The target is ferrous iron transport protein A from Bacillota.

Target sequence: MSIGQAAQLSKNIPQHIDKKGDSLLLDLKPGVESKITGIKTKDASIIKKMMAMGVLPGMSVTIIRKFPSVVFKVGNTTMAVDKAIAKCIEVKE

Starting binder sequence: SNFPYLEMLKEFFEDPRYPIYRKVRESGKPTVVLFDKKKQLVTVKFFKSRAARRRFRRKNRDRYDFLVLGEDDLQ

All structures and outcomes here are computed predictions, not experimental measurements.

## Variant 1: L6Y

What does L6Y, in the binder's first helix, do to the starting design?

Prediction: The variant ranks worse. L6 has no steady contact with the target, and with tyrosine there the complex cannot be modelled reliably. The contacts do not explain the loss. The starting design remains the parent sequence, the best so far and the basis for the next swap.

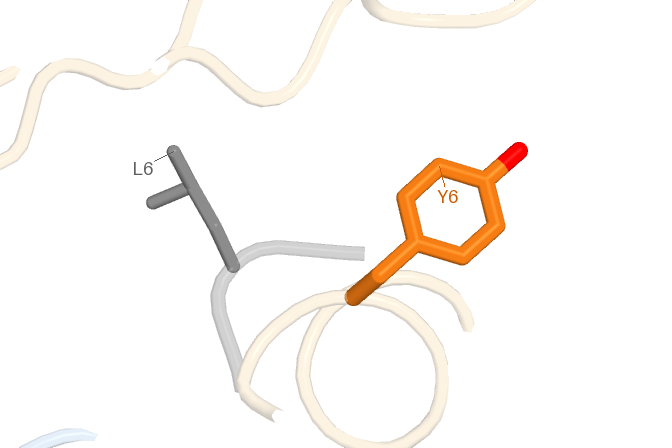
L6Y, with the old side chain gray and the new one orange; target residues, blue in these close-ups, are too distant to appear here. Throughout, dashed lines are the polar contacts of just the one model drawn; a bond that most other predictions lack is treated as absent in the text.

## Variant 2: Q40G

How does the binder fare with Q40G in its second strand?

Prediction: Computed binding goes down. Binder Q40 forms a backbone-to-backbone hydrogen bond with target T41 and rests against target K42. The variant has no dependable pose. Glycine removes the side chain and makes the backbone more flexible, either of which could loosen this strand pairing.

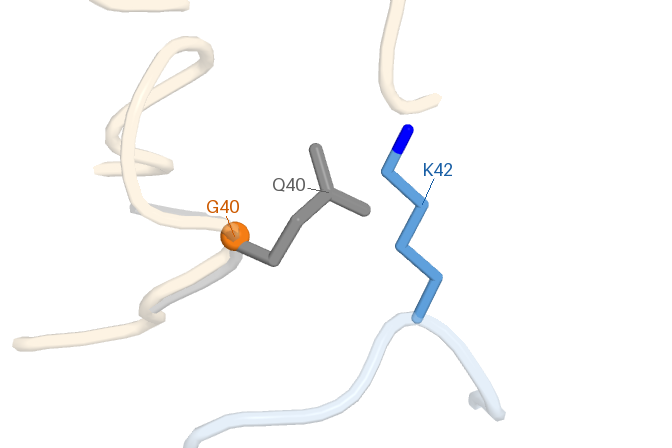
Q40G beside target K42.

## Variant 3: Y5L + K39S

What follows from pairing Y5L in the first helix with K39S in a loop?

Prediction: The modelled interaction gets weaker. In the parent sequence, Y5 touches target A44, and the backbone of K39 hydrogen-bonds to target K40. The variant's placement is uncertain, and the loss cannot be assigned to either swap.

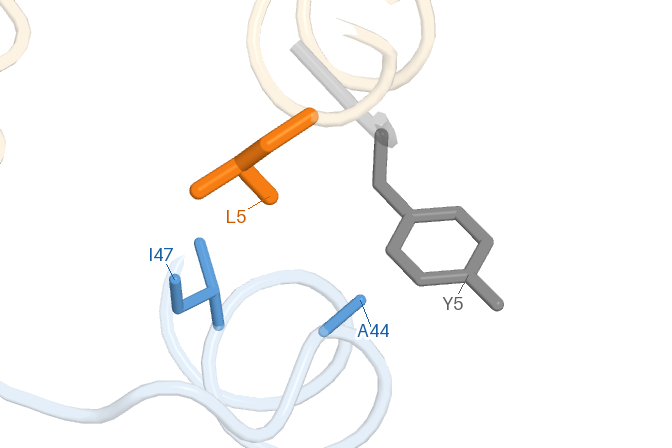
Y5L with target A44 and I47.

## Variant 4: F12M + K23R + Q40F + L41V

What happens when F12M + K23R + Q40F + L41V changes the first two helices and the second strand together?

Prediction: The design ranks better and becomes the parent sequence. M12 keeps the old phenylalanine's contacts with target M51 and A52 and also reaches K48. Where K23 only grazed target P57 and G58, R23 lies against L56. F40 preserves the backbone bond to target T41 and the contact with K42. The smaller V41 holds on to target G38 and K40 but gives up I39 and E90.

Elsewhere, binder Y5 gains target D43 and binder T43 gains P57, while binder F3 and F35 lose contacts. Flexible methionine may fit the target's helix well, but no single swap can take the credit.

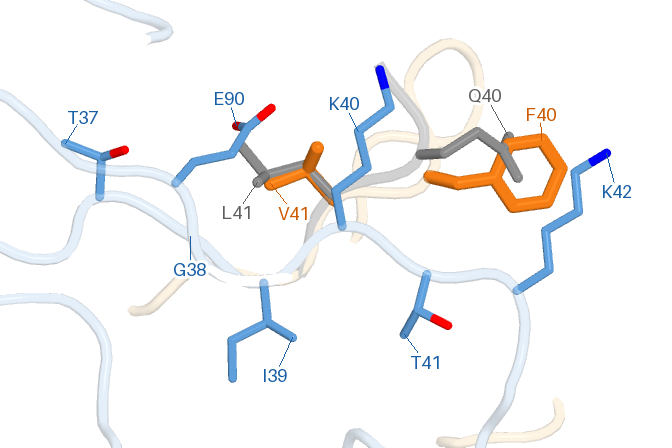
L41V and Q40F along target T37 to K42, with E90.

## Variant 5: M8F + Y18K + P19E + T43L

Does M8F + Y18K + P19E + T43L, spanning helices, loop and strand, help or hurt?

Prediction: Computed binding drops sharply, and no trustworthy pose emerges. In the parent sequence, M8 meets target I47 and K48, Y18 meets A52, and P19 meets G54. Binder T43 touches target P57 and hydrogen-bonds to the backbone of T37. Placing charges beside a nonpolar patch could be costly, as could losing threonine's hydroxyl, but the effects cannot be separated.

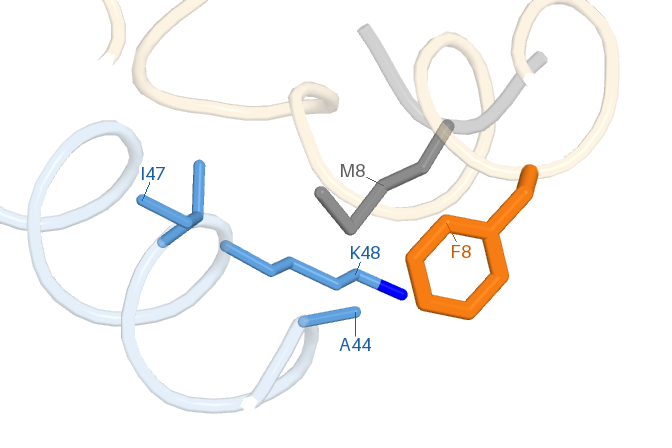
M8F, laid onto the earlier design's pose, with target A44, I47 and K48.

## Variant 6: Y5W + I20R + F40W + V42A

Where does Y5W + I20R + F40W + V42A leave the design?

Prediction: It ranks far worse, with no reliable placement on the target. In the parent sequence, Y5 hydrogen-bonds to the backbone of target T41 and contacts K42, D43, A44 and I47. Binder I20 leans on target L56, while F40 and V42 pair with the target's backbone and touch K42 and I47 respectively. The tryptophans may crowd the site, arginine brings charge to a hydrophobic contact, and alanine may leave a gap. Any of these could contribute.

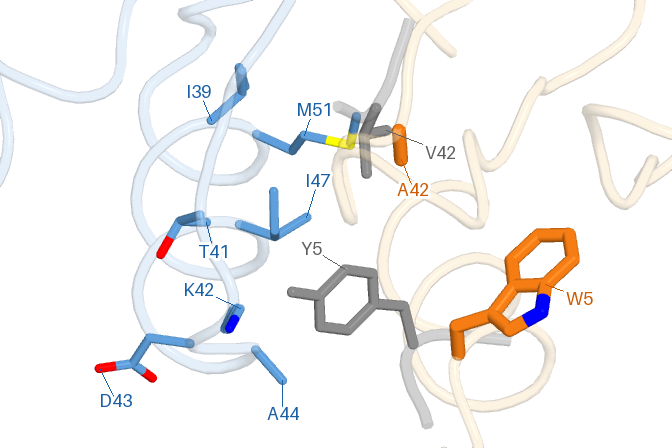
Y5W and V42A, laid onto the earlier design's pose, near target I39, T41 to A44, I47 and M51.

## Variant 7: F40D + T43L

How does the second strand take F40D + T43L?

Prediction: The modelled interaction weakens, and the pose becomes uncertain. Aspartate might seem a natural partner for target K42, but it lacks the broad surface that F40 lays against that lysine. Leucine, meanwhile, has no hydroxyl to offer the backbone of target T37. Either change could be responsible.

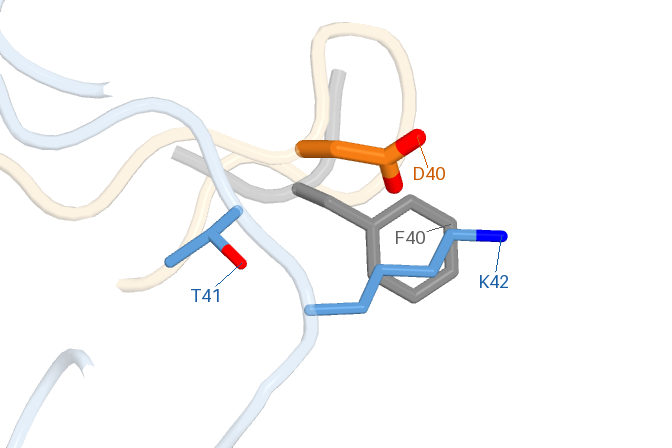
F40D with target T41 and K42.

## Variant 8: F40L

What is the effect of F40L alone?

Prediction: Predicted affinity falls. Binder F40 pairs with target T41 and lies against K42, whereas the leucine variant finds no convincing pose. Hydrophobicity alone therefore seems insufficient here. A flat ring may suit the long carbon chain of lysine better than a branched side chain does.

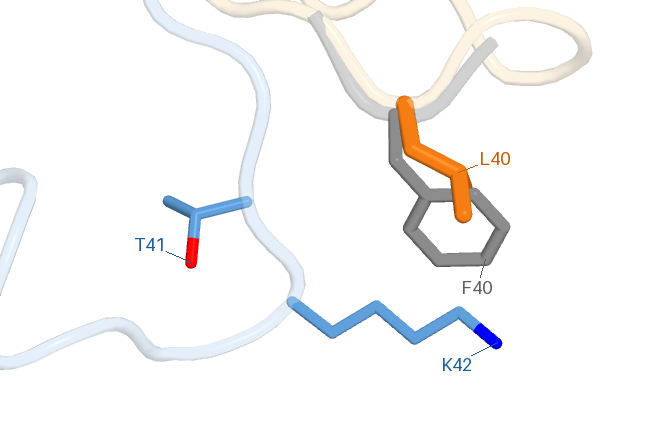
F40L, laid onto the earlier design's pose, beside target T41 and K42.

## Variant 9: P19W + V41A

What comes of P19W in the second helix together with V41A in the second strand?

Prediction: Computed binding goes down steeply. Binder P19 sits against target G54, and V41 covers target G38 and K40. The variant cannot be placed with confidence. Tryptophan may be too large for the close approach to G54, and alanine reduces both side-chain coverage and strand preference, though neither is tested alone.

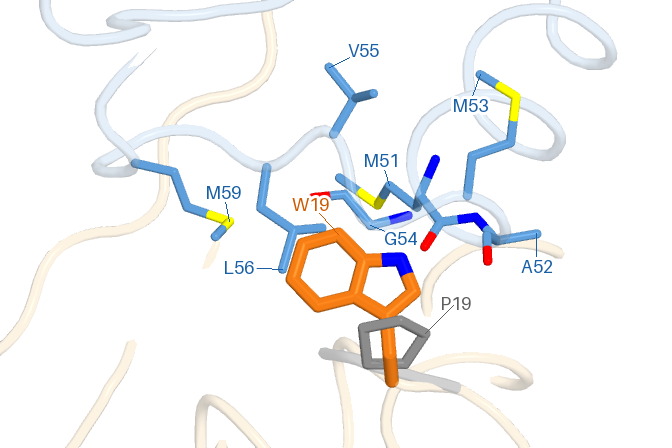
P19W, laid onto the earlier design's pose, with target M51 to L56 and M59.

## Variant 10: V41I + T43L

Is the second strand better or worse off with V41I + T43L?

Prediction: This variant ranks far worse and has no dependable pose. Isoleucine only modestly enlarges the valine facing target G38 and K40, while leucine removes the hydroxyl available to target T37. T43L has now appeared in three losing variants, which makes it the likelier cause, although it always comes with other swaps.

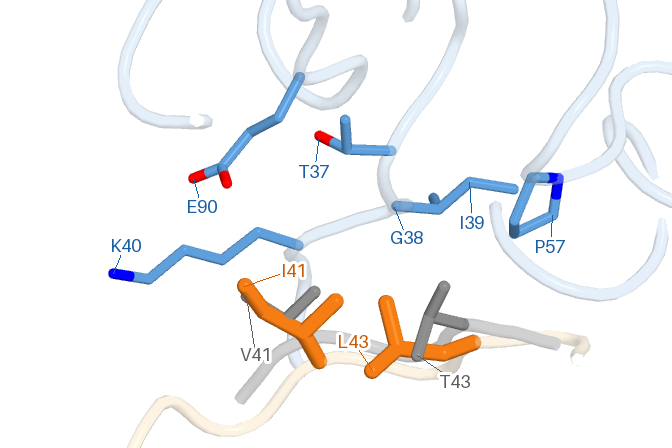
V41I and T43L with target T37 to K40, P57 and E90.

## Variant 11: V44M

What does V44M, further along the same strand, bring?

Prediction: Predicted affinity rises greatly, and the variant becomes the parent sequence. Binder M44 contacts target P57, just as valine did, and binder R23 gains a contact with target M59. The longer, flexible methionine probably fills the nonpolar space beside P57 more fully. The gain belongs to this one swap, though the small change in contacts does not fully explain its size.

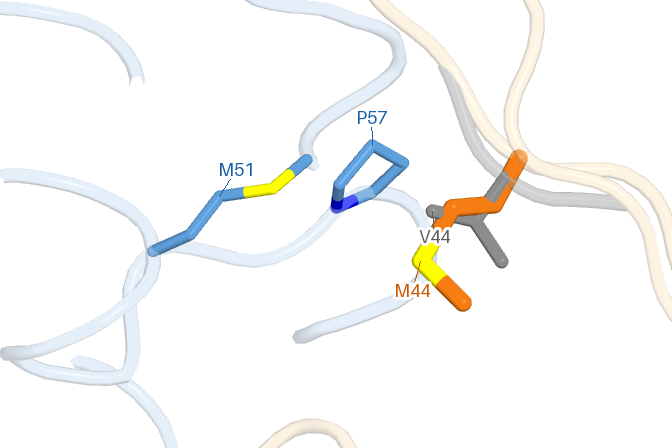
V44M with target M51 and P57.

## Variant 12: L9R + R23Y

How do the first two helices respond to L9R + R23Y?

Prediction: The modelled interaction gets much weaker. L9 nestles against target I47 and M51, but R9 makes no lasting contact. Binder R23 touches target L56, G58 and M59 and hydrogen-bonds to the backbone of P57, while Y23 keeps only G58.

Binder Y5 also loses its hydrogen bonds to target T41 and K42. New contacts, from binder F35 to target I47 and binder V41 to target I39, do not compensate. A charge in place of the hydrophobic L9 plausibly disturbs the whole fit, but the swaps are not separated.

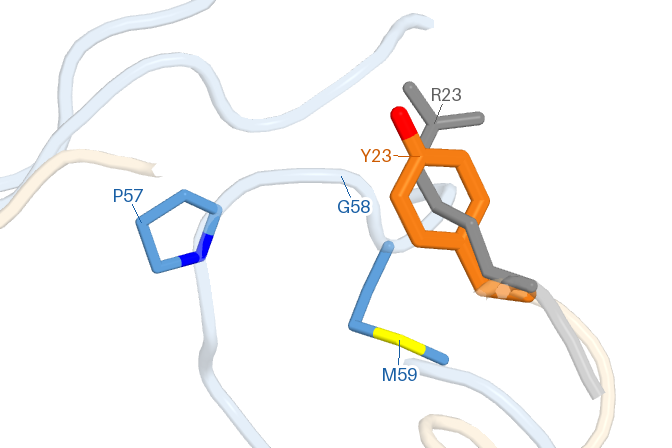
R23Y, with the old binder laid onto the new pose, beside target P57, G58 and M59.

## Variant 13: Y5L + M8Q

What does Y5L + M8Q do in the first helix?

Prediction: Computed binding goes up, and both swaps enter the parent sequence. L5 gives up tyrosine's hydrogen bonds to the backbone of target T41, K42 and D43, keeping the nonpolar contacts with A44 and I47. Q8 touches target A44 as methionine did, and its backbone adds a hydrogen bond to K48.

The tyrosine's bonds thus appear dispensable here. Y5L also featured in variant 3, which ranked worse, so its value may depend on the accompanying sequence.

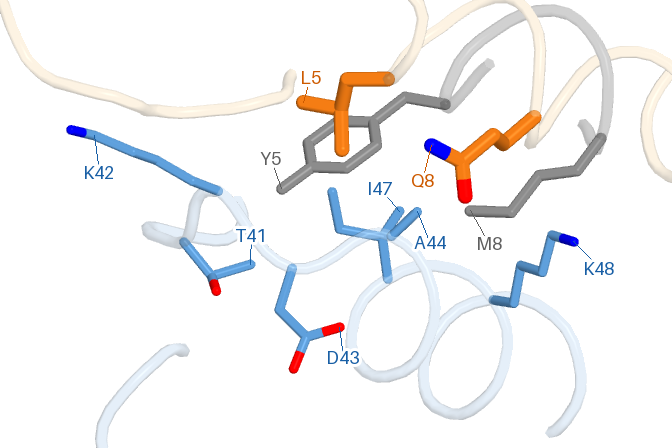
Y5L and M8Q with target T41 to A44, I47 and K48.

## Variant 14: L9F + T43S

What results from L9F in the first helix and T43S in the second strand?

Prediction: The design ranks worse. F9 keeps leucine's contacts with target I47 and K48 and adds A44. S43 loses threonine's hydrogen bond to the backbone of target T37 and only brushes T37 and P57. Serine still has a hydroxyl, so threonine's methyl group may help hold that group in position. The larger ring at position 9 could also share the blame.

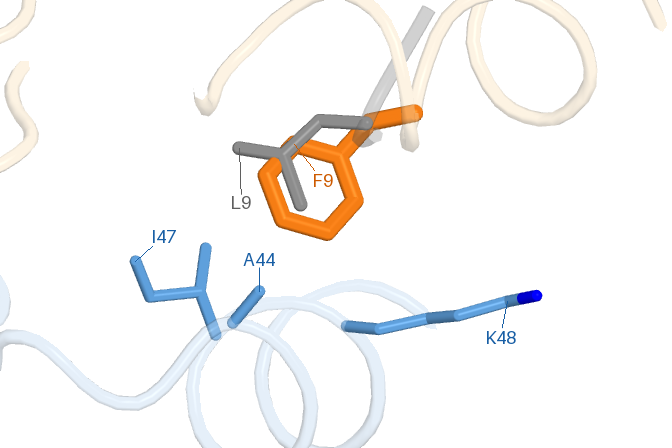
L9F with target A44, I47 and K48.

## Variant 15: Q8F + R23Y

How does the design do with Q8F + R23Y in its first two helices?

Prediction: The modelled interaction gets stronger, making this the parent sequence. F8 trades glutamine's contact with target A44 and its hydrogen bond for a place against K48. R23 touches only target L56 in the preceding design, whereas Y23 reaches L56 and M59 and hydrogen-bonds to the backbone of P57. Binder L5 picks up target K48 as M12 lets it go.

Tyrosine seems to suit this site by offering both a ring and a hydrogen-bond donor, though the two swaps share the credit. Its appearance here points toward L9R as the main problem in variant 12.

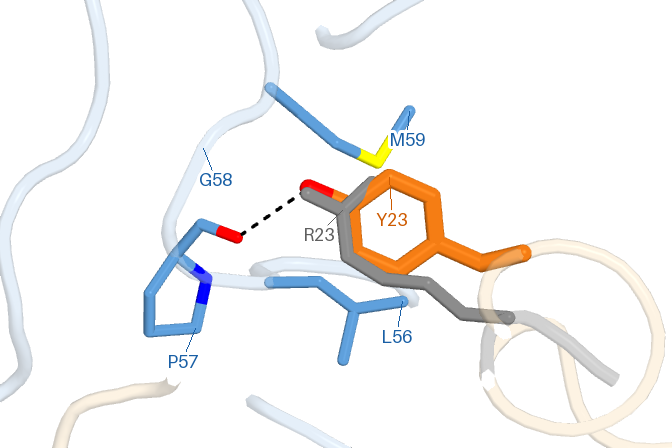
R23Y with target L56, P57, G58 and M59.

## Variant 16: P19M

What does P19M alone do in the second helix?

Prediction: Predicted affinity falls sharply. M19 still touches target G54, but binder M12 loses target M51. Binder Y23 gains target G58, and the backbone of binder K39 bonds to target K40, without making up the difference. Proline's compact, rigid ring may set the local shape, an inference consistent with the losing variants carrying P19E and P19W.

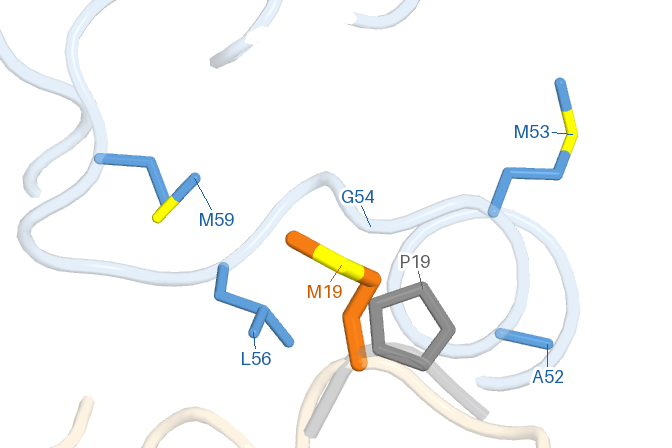
P19M with target A52, M53, G54, L56 and M59.

## Variant 17: M12A + Y23D + F40M + V42A

What is the outcome of M12A + Y23D + F40M + V42A?

Prediction: Computed binding goes far down, and no reliable pose remains. The alanines shorten the side chains that meet target M51 and A52 (binder M12) and target I47 (binder V42). Aspartate puts a charge beside target L56 and M59, and methionine replaces the ring against target K42. The combined loss of nonpolar surface is a plausible cause, with no one swap isolated.

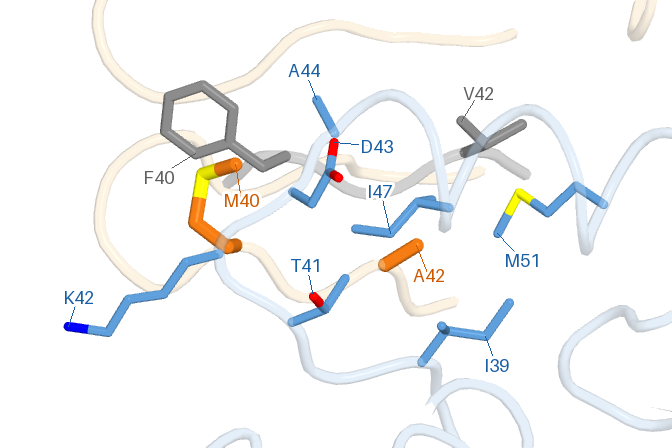
F40M and V42A near target I39, T41 to A44, I47 and M51.

## What the target favors

The best design is variant 15, which ranks far better than the start and has a confidently predicted interface. Relative to the start, it carries Y5L + M8F + F12M + K23Y + Q40F + L41V + V44M.

Final binder sequence: SNFPLLEFLKEMFEDPRYPIYRYVRESGKPTVVLFDKKKFVVTMKFFKSRAARRRFRRKNRDRYDFLVLGEDDLQ

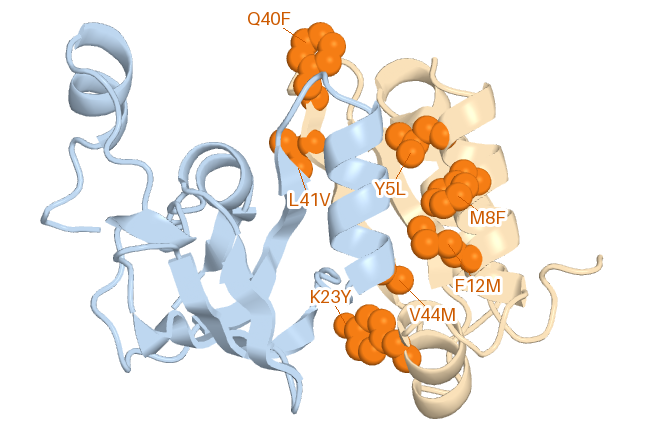
The final complex, with the target pale blue, the binder pale orange and the side chains that differ from the start as orange spheres.

The predictions favor a binder strand that pairs with the target's backbone, through F40 to target T41 and V42 to target I39. Along it, they favor phenylalanine at 40 against target K42, valines at 41 and 42, and threonine at 43 to bond with the backbone of target T37. Methionine at 44, beside target P57, is the clearest single gain.

Around this strand, the preferred surface is largely nonpolar. Binder L5, F8, L9 and M12, with Y18 from the loop, cover the target helix at A44, I47, K48, M51 and A52. Binder P19 fits against target G54 and I20 against L56, while Y23 meets L56 and M59 and bonds to the backbone of P57.

The predictions argue most directly against methionine in place of P19 and glycine or leucine at 40. Less certainly, because these swaps come in combinations, they disfavor replacing T43, shrinking positions 12, 41 or 42 to alanine, and putting charges at binder positions 9, 18, 19 or 20.